# Reshaping a minibinder against a flavin reductase like protein

Our target was a flavin reductase like domain-containing protein from Mycoplasmatota.

Target sequence: MTLHAFNAGCNIIGVRKNETNYGMCCAWAQMLDYDRIGMLLGAQSKTGSILAPGDIVGVSALAAGQKAIADRLGDGHSGKIDKFSTVLHTIESTAILVDGARVKMICEVVDVMRLPAIEADRFVVMKVRRFEQDEKRDFLSAYYD

Starting binder: MNIKEVIRRVKEAAKKDKKNQQAYQLIIILLKAYKASGDEKYLDIAFQIIEQNGLDFLYELFEE

Here is the predicted structure of the unmutated complex.
């Protein structure tokens, strides 16, 4: 089974680090190789700033019908509330995966890169260690209609 | 290779291909990072995105 992780959709990256759940919604994701992905994580969330090479994270490409989850994880509301507390999820080691997603991936961070043109953002390169994909479900579109 | 001209032509190709907009946007961002830094890692990643999305026709732009 070949991994097809993304199709112009909304993707949740989630990690439990230092007893805190971090996560954000990201549409800026692409396959780099059969077992490699890249995601541009915006500075509106701490998620990109707390990632380091070797971290194990979850990446979930949302399915059609999961827009409310995209909205919740895309909310810029930072603070004391666990963003995942109202989202059905599974934690495997430090990786947080969204239940029911079109694709769920356990990834190892390989590199966290700055981009000279977008200095606050982080381009994160990851190796996909394991994945599950439900090929019968459609991807949630980044365009809400 | 004239990276400024390559970026311009990739932007032109992006306008004609609405289906691959997220891929084009990342390619352009990475090419700009390559232009600003000289670090080939950004260029290598841009090529990986090109390959994974079947945009191989873009390679011609880098030859001239």
């Amino acid at each position: 089974m070949t991994l097809h992780a993304f199709n112009a959709g909304c993707n949740i990256i989630g990690v439990r680090k230092n007893e805190t759940n971090y996560g954000m919604c990201c549409a800026w994701a692409q396959m780099l190789d059969y077992d490699r992905i890249g995601m541009l994580l915006g500075a509106q969330s701490k998620t990109g700033s707390i990632l380091a090479p070797g971290d194990i994270v979850g990446v979930s490409a949302l399915a059609a019908g999961q827009k409310a989850i995209a909205d919740r994880l895309g909310d810029g509301h930072s603070g004391k509330i666990d963003k995942f507390s109202t989202v059905l999820h599974t934690i495997e080691s430090t990786a947080i995966l969204v239940d029911g997603a079109r694709v769920k991936m356990i990834c190892e961070v390989v590199d966290v890169m700055r981009l000279p043109a977008i200095e606050a953002d982080r381009f994160v390169v990851m190796k996909v260690r394991r994945f599950e994909q439900d090929e019968k479900r459609d991807f949630l579109s980044a365009y809400y209609d | 290779m004239n990276i400024k001209e390559v970026i311009r032509r990739v932007k032109e190709a992006a306008k004609k291909d609405k289906k691959n907009q997220q891929a084009y946007q990342l390619i352009i961002i990475l090419l700009k990072a390559y232009k600003a830094s000289g670090d080939e890692k950004y260029l290598d990643i841009a090529f990986q995105i090109i390959e994974q999305n079947g945009l191989d026709f873009l390679y011609e732009l880098f030859e001239e």

Every structure and every effect on binding here was computed from a predicted interface, not measured.

## 1. Positions 22 and 25

We began in the binder's second helix, with Gln22 to Leu and Gln25 to Val. Computed binding fell sharply, and the mutant had no reliable placement. Gln22 had touched target Ala8 and hydrogen-bonded to the target's Ala27 backbone, something leucine's side chain cannot do. Gln25 had rested on target Trp28. The starting design remained the baseline.

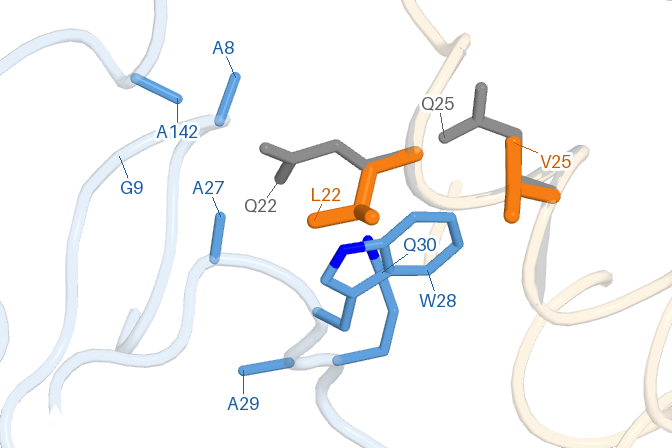
Gln22 to Leu and Gln25 to Val, overlaid on the baseline pose near target Ala8, Ala27 and Trp28, with old side chains gray, new ones orange and target residues blue. In every panel, a dashed line is a polar contact in that particular model; the discussion ignores those that don't recur across predictions.

## 2. Positions 41 and 42

Next came Lys41 to Tyr and Tyr42 to Lys, in the third helix. Predicted affinity was about the same, so the baseline stayed. Tyr41 traded a salt bridge with target Asp111 for a hydrogen bond. Lys42 kept target Leu115 but lost Met113 and the hydrogen bond to Arg114's backbone. New packing, including binder Ala33 on target Leu115, may have compensated.

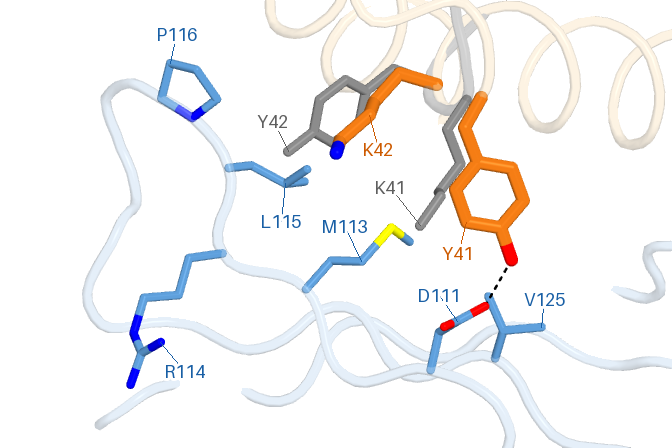
Lys41 to Tyr and Tyr42 to Lys beside target Asp111, Met113, Arg114 and Leu115.

## 3. Positions 29, 33 and 52

Ile29 to Phe, Ala33 to Tyr and Gln52 to Tyr were predicted to impair binding severely, leaving the pose uncertain. Ile29 had grazed target Leu40, Leu115 and Ile118, Ala33 had met target Pro116, and Gln52 had lain along target Met31, Leu32 and Asp33. Perhaps the rings needed too much room.

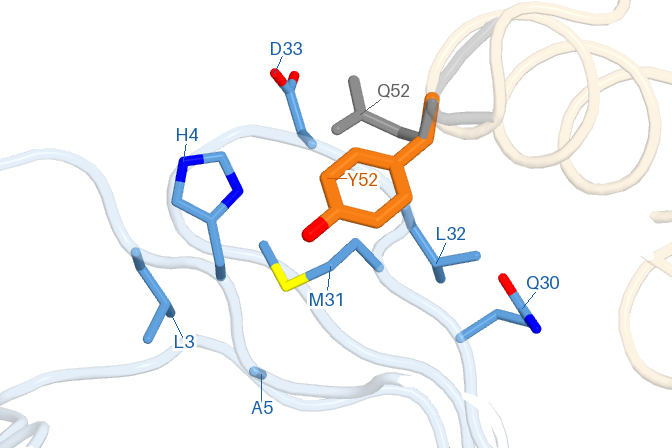
Gln52 to Tyr, overlaid on the baseline pose near target Met31, Leu32 and Asp33.

## 4. Positions 25 and 29

With Gln25 to Phe and Ile29 to Gly, predicted affinity was far lower, and no dependable complex emerged. Phenylalanine might have crowded target Trp28, Gln25's partner, while glycine removed a hydrophobic side chain and could have loosened the helix.

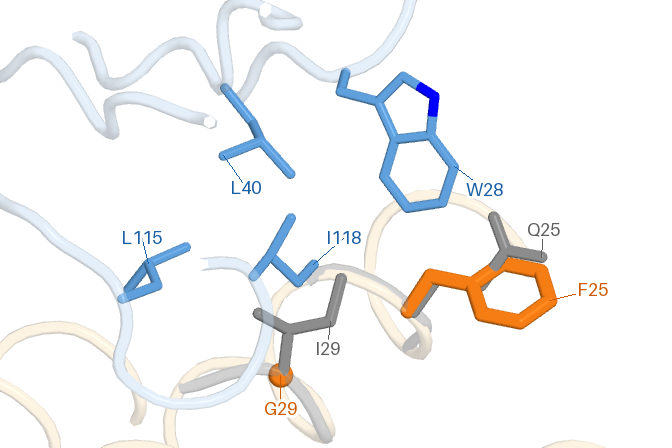
Gln25 to Phe and Ile29 to Gly, overlaid on the baseline pose near target Trp28 and Leu115.

## 5. Positions 22 and 45

Gln22 to Ile and Ile45 to Val were predicted to improve binding, and this mutant became the baseline. Ile22 gave up target Ala8 and the Ala27 hydrogen bond for target Trp28 and Tyr143, whose rings plausibly suited a hydrocarbon neighbor. The smaller Val45 still reached target Leu32, Met113 and Phe123, and binder Tyr42 added packing against target Arg114. Neither replacement could be credited alone.

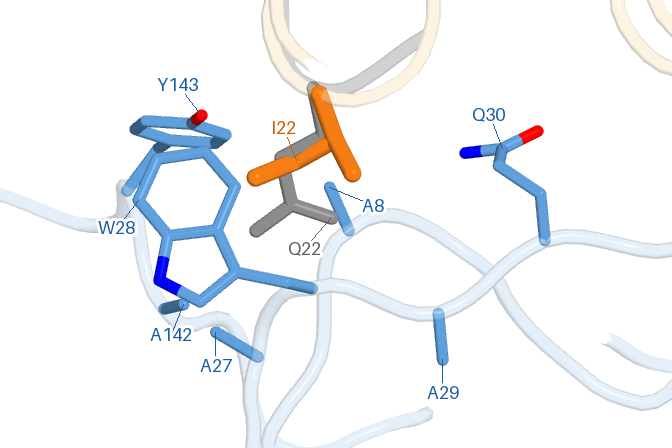
Gln22 to Ile beside target Ala8, Ala27, Trp28 and Tyr143.

## 6. Positions 22 and 23

We then had Ile22 to Trp with Ala23 to Lys. Computed binding dropped steeply, without a trustworthy pose. Tryptophan may have been too bulky beside target Trp28 and Tyr143, or lysine too long where alanine had just brushed target Gln30.

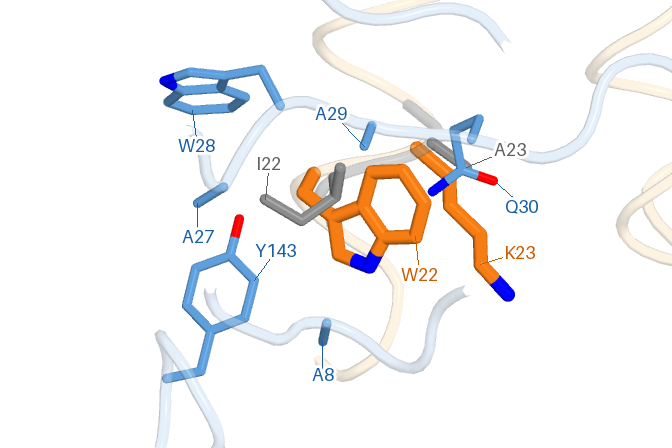
Ile22 to Trp and Ala23 to Lys, overlaid on the baseline pose near target Trp28, Gln30 and Tyr143.

## 7. Positions 32, 42 and 52

The mutant combining Lys32 to Phe, Tyr42 to Lys and Gln52 to Met was predicted to bind much worse, with its placement unresolved. Binder Lys32 had made no consistent target contact, but Tyr42 had engaged target Met113 and Arg114. Remember that Lys42 was tolerated earlier alongside Tyr41. Here, perhaps, nothing made up for the missing ring.

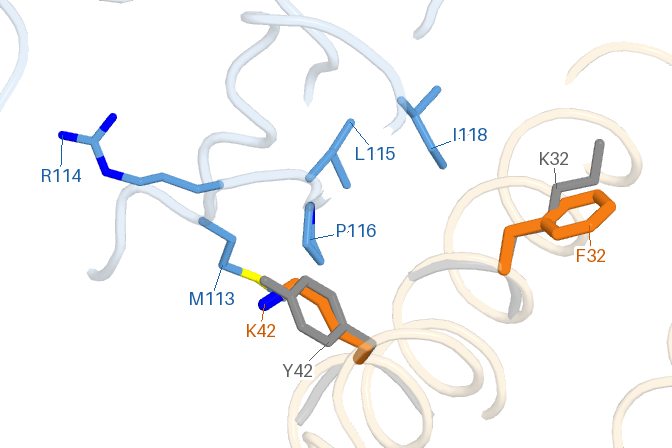
Lys32 to Phe and Tyr42 to Lys, overlaid on the baseline pose near target Met113, Arg114 and Leu115.

## 8. Positions 22 and 48

Ile22 to Met and Gln48 to Tyr sent computed binding far down. Met22 kept target Trp28 but exchanged Tyr143 for Ala27. Tyr48 still touched target Leu32 but lost glutamine's hydrogen bond to its backbone. Binder Leu26 also left target Phe123, suggesting that the packing had shifted.

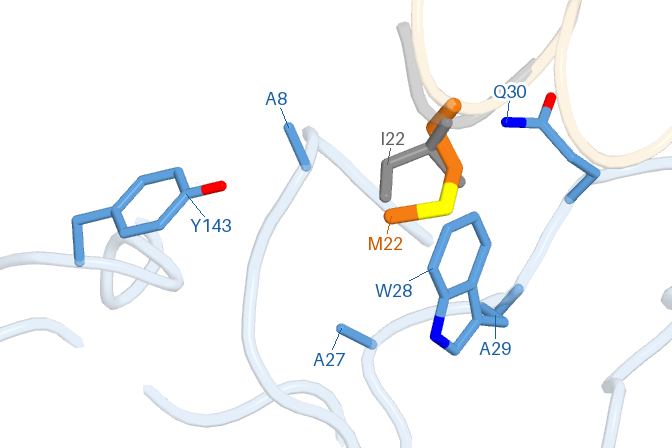
Ile22 to Met beside target Ala27, Trp28 and Tyr143.

## 9. Positions 30 and 48

For Leu30 to Glu with Gln48 to Phe, predicted affinity was much lower and the pose unreliable. Glutamate brought a charge near the hydrophobic target Phe123, which leucine had lightly touched. Phenylalanine, like tyrosine before it, may have been too bulky beside target Leu32.

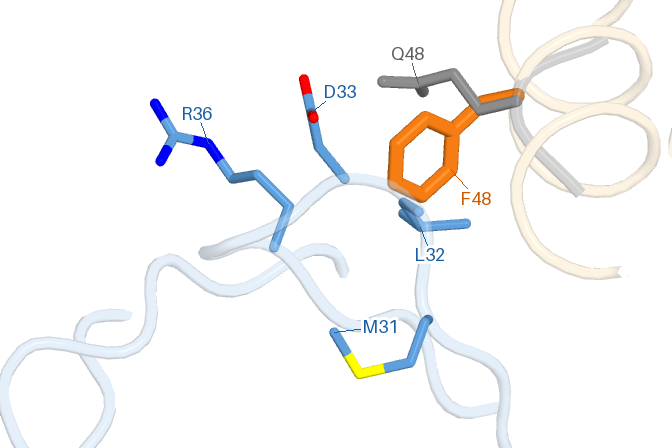
Gln48 to Phe, overlaid on the baseline pose near target Met31, Leu32 and Asp33.

## 10. Positions 22 and 37

Ile22 to His and Ser37 to Phe were predicted to impair binding greatly, and the binder found no convincing position. Histidine put a polar ring where isoleucine had met target Trp28 and Tyr143. Phenylalanine could have crowded target Pro116, which serine had only skimmed.

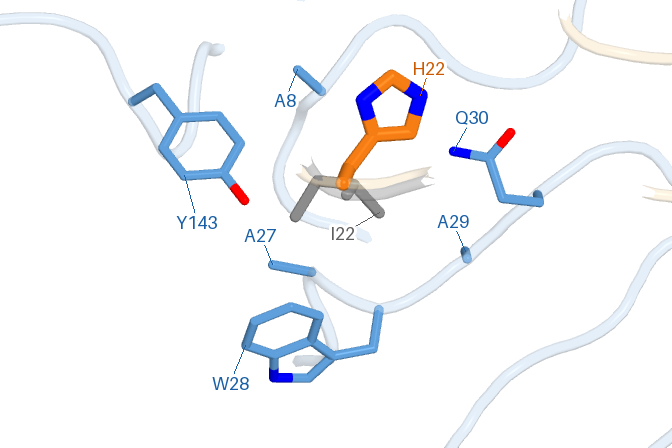
Ile22 to His, overlaid on the baseline pose near target Trp28 and Tyr143.

## 11. Positions 26, 36 and 48

Now take Leu26 to Met, Ala36 to Leu and Gln48 to Gly. Computed binding went up, and all three were carried into the baseline. Flexible Met26 retained target Trp28, Ala29, Gln30 and Phe123, though not Leu40. Leu36 offered target Pro116 a larger hydrophobic surface. Gly48 surrendered the hydrogen bond to target Leu32, so that bond was apparently dispensable. The contacts did not reveal which replacement helped.

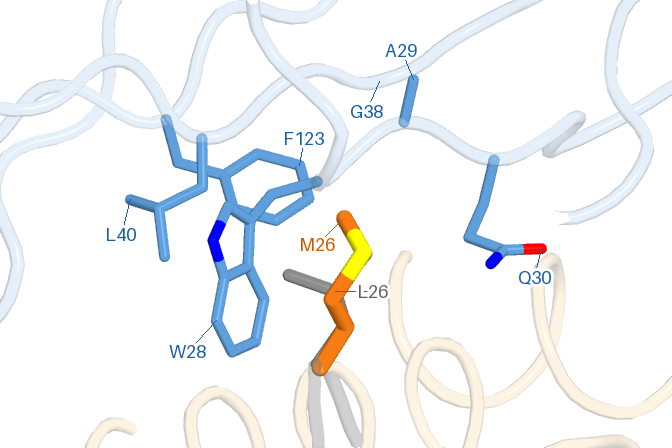
Leu26 to Met beside target Trp28, Ala29, Gln30, Leu40 and Phe123.

## 12. Positions 30 and 52

Leu30 to Met and Gln52 to Met left predicted affinity essentially unchanged, and were not kept. Met30 added target Leu115 to Phe123, and Met52 extended to target Tyr34. But binder Ile29 lost target Leu115, and binder Val45 lost target Leu32, so gains and losses may have canceled.

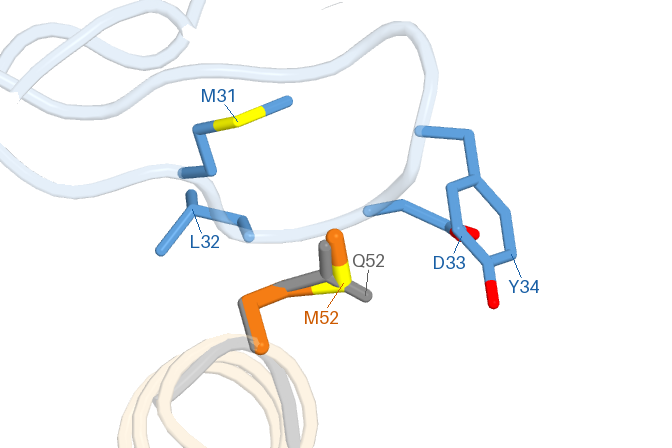
Gln52 to Met beside target Met31, Leu32, Asp33 and Tyr34.

## 13. Positions 23 and 26

With Ala23 to Val and Met26 to Ile, the mutant was predicted to bind far worse. Val23 now pressed against target Gln30, which alanine had scarcely reached. Ile26 kept target Trp28, Gln30 and Phe123 but lost Ala29. These modest shifts did not readily explain so large a drop.

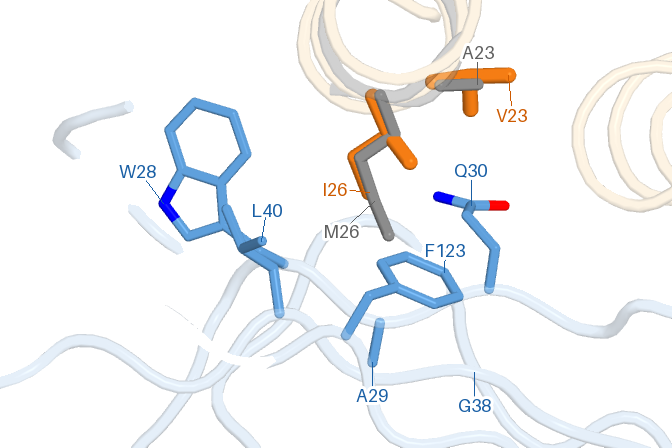
Ala23 to Val and Met26 to Ile beside target Trp28, Ala29, Gln30 and Phe123.

## 14. Positions 26, 30 and 51

Met26 to Ile returned with Leu30 to Met and Glu51 to Lys. Computed binding held roughly steady, and the baseline stood. Ile26 lost target Ala29 and Gln30, Met30 gained target Leu115, and position 51 still had no stable target partner. So Ile26 could be tolerated, which cast suspicion on Val23 in the previous mutant, although Met30 might have compensated here.

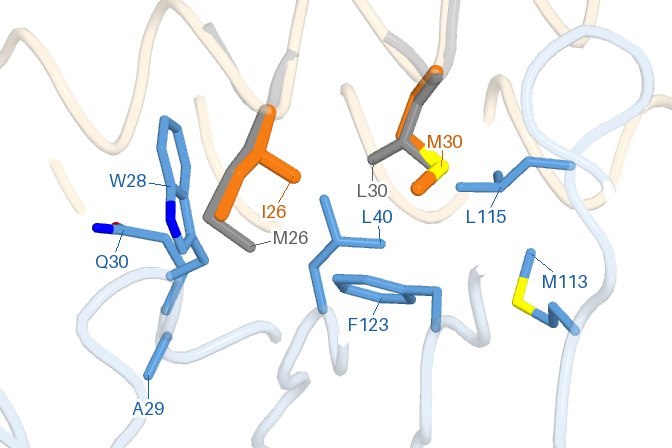
Met26 to Ile and Leu30 to Met beside target Trp28, Leu115 and Phe123.

## 15. Positions 25 and 45

After Gln25 to Glu and Val45 to Arg, computed binding plunged and the pose became doubtful. Valine had sat against target Leu32, Met113 and Phe123, a greasy patch probably ill suited to a long, charged arginine. Glutamate also introduced charge beside target Trp28.

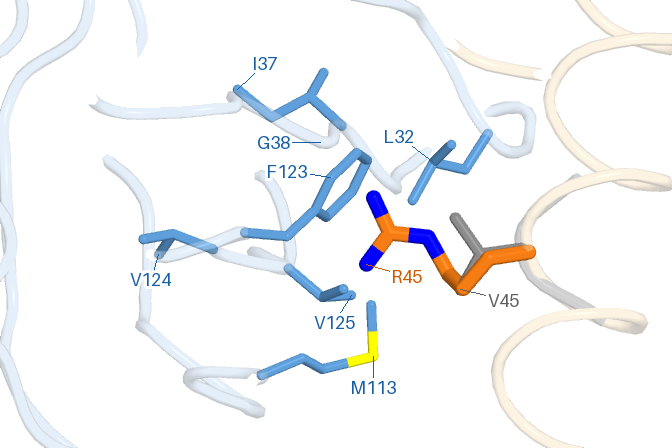
Val45 to Arg, overlaid on the baseline pose near target Leu32, Met113 and Phe123.

## 16. Positions 23, 26 and 49

Ala23 to Ile, Met26 to Leu and Ile49 to Val gave far lower predicted affinity, with no credible docking. Leu26 had served in earlier baselines, making the others likelier causes. Ile23 may have crowded target Gln30, while Val49 shortened a side chain that had reached target Gln30 and Leu32.

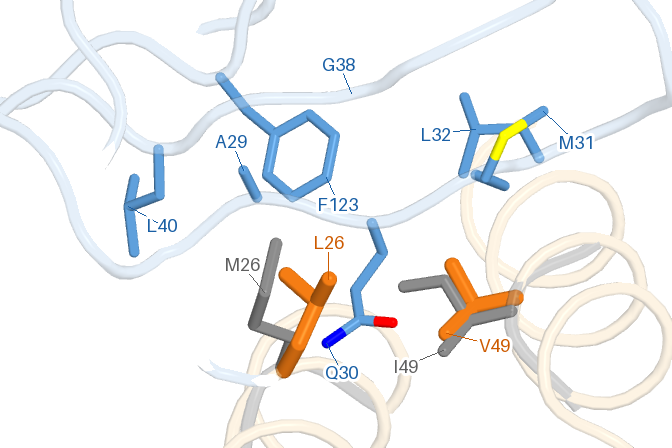
Met26 to Leu and Ile49 to Val, overlaid on the baseline pose near target Gln30, Leu32 and Phe123.

## 17. Positions 22, 30 and 41

Ile22 to Val, Leu30 to Ile and Lys41 to Gly were predicted to impair binding heavily, leaving the complex poorly defined. In this baseline, the original side chains had touched target Ala8, Phe123 and Met113, respectively. Trimming or reshaping them together may have cost too much packing.

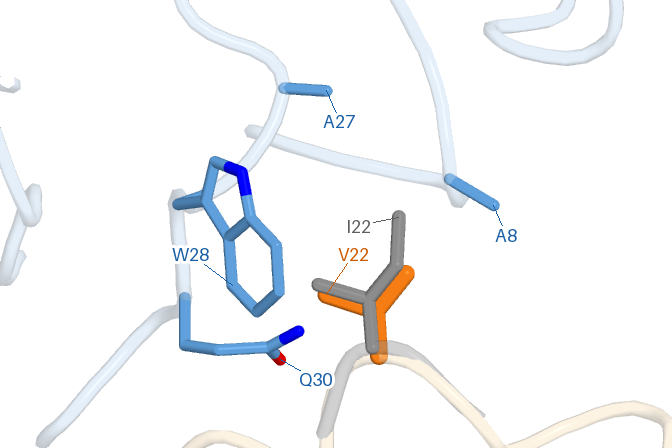
Ile22 to Val, overlaid on the baseline pose near target Ala8 and Trp28.

## 18. Positions 33, 51 and 52

Ala33 to Asn, Glu51 to Lys and Gln52 to Met made little difference to computed binding, and were not adopted. Yet binder Asn33 settled against target Leu115 and Pro116 and hydrogen-bonded to Ala117's backbone. Lys51 formed a salt bridge with target Asp33, and both it and Met52 reached target Tyr34. Extra contacts, you see, did not guarantee a better prediction.

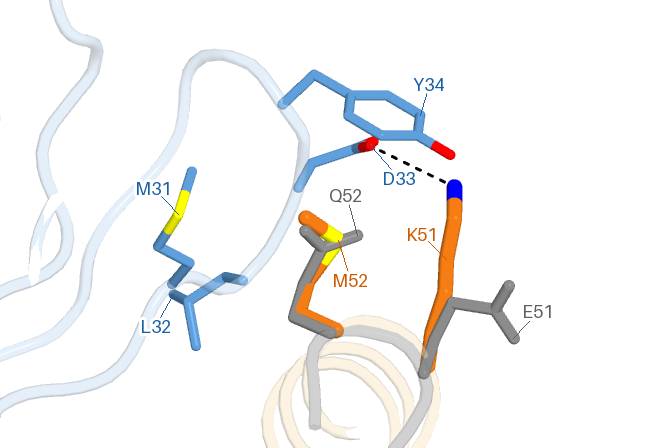
Glu51 to Lys and Gln52 to Met beside target Asp33 and Tyr34.

## 19. Positions 48 and 52

With Gly48 to Lys and Gln52 to Ala, computed binding went down. Lys48 leaned on target Leu32, which glycine had hardly touched, while Ala52 kept target Met31 and Leu32 but lost Asp33. Binder Ile29 also lost target Leu115. Added bulk at 48 or lost reach at 52 could have been responsible.

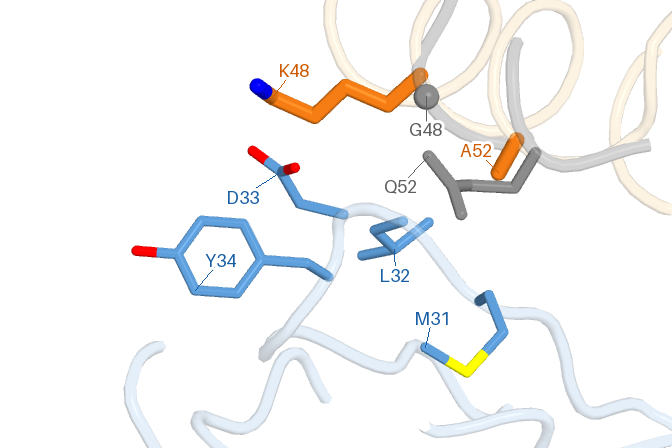
Gly48 to Lys and Gln52 to Ala beside target Met31, Leu32 and Asp33.

## What the predictions favored

The best design was mutant 11, carrying Gln22 to Ile, Leu26 to Met, Ala36 to Leu, Ile45 to Val and Gln48 to Gly. It had a confidently modelled interface and was predicted to bind far better than the start.

Final binder: MNIKEVIRRVKEAAKKDKKNQIAYQMIIILLKAYKLSGDEKYLDVAFGIIEQNGLDFLYELFEE

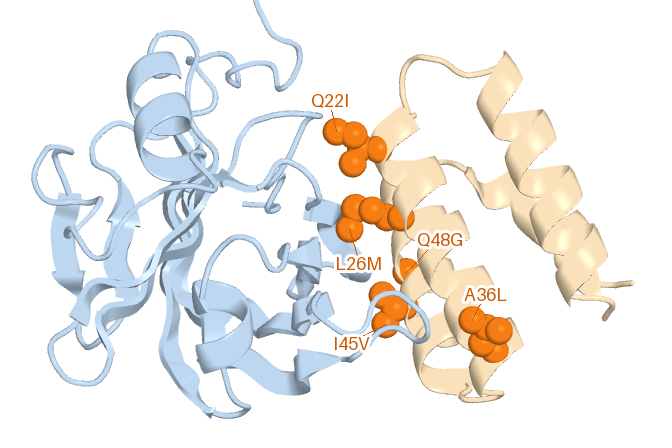
The final complex, with the target pale blue, the binder pale orange and side chains that differ from the start as orange spheres.

So what did this target want? The predictions favored medium-sized hydrophobic side chains on two binder helices. Ile22, Met26, Ile29 and Leu30 covered the target surface around Ala8, Trp28, Leu115 and Phe123, with Leu36 on target Pro116. Val45 and Ile49 lay against target Leu32 and its neighbors.

Polar groups had specific partners. Binder Tyr42 hydrogen-bonded to the target's Arg114 backbone, and binder Asn53 to target Gln30. Binder Gln25 rested on target Trp28, Lys41 on target Met113, and Gln52 beside target Asp33, where methionine was also tolerated.

Since replacements always came in groups, the warnings were inferences. The predictions favored keeping binder positions 23 and 48 small, retaining Gln25, and avoiding rings at 22 and 48 and charges at 30 and 45.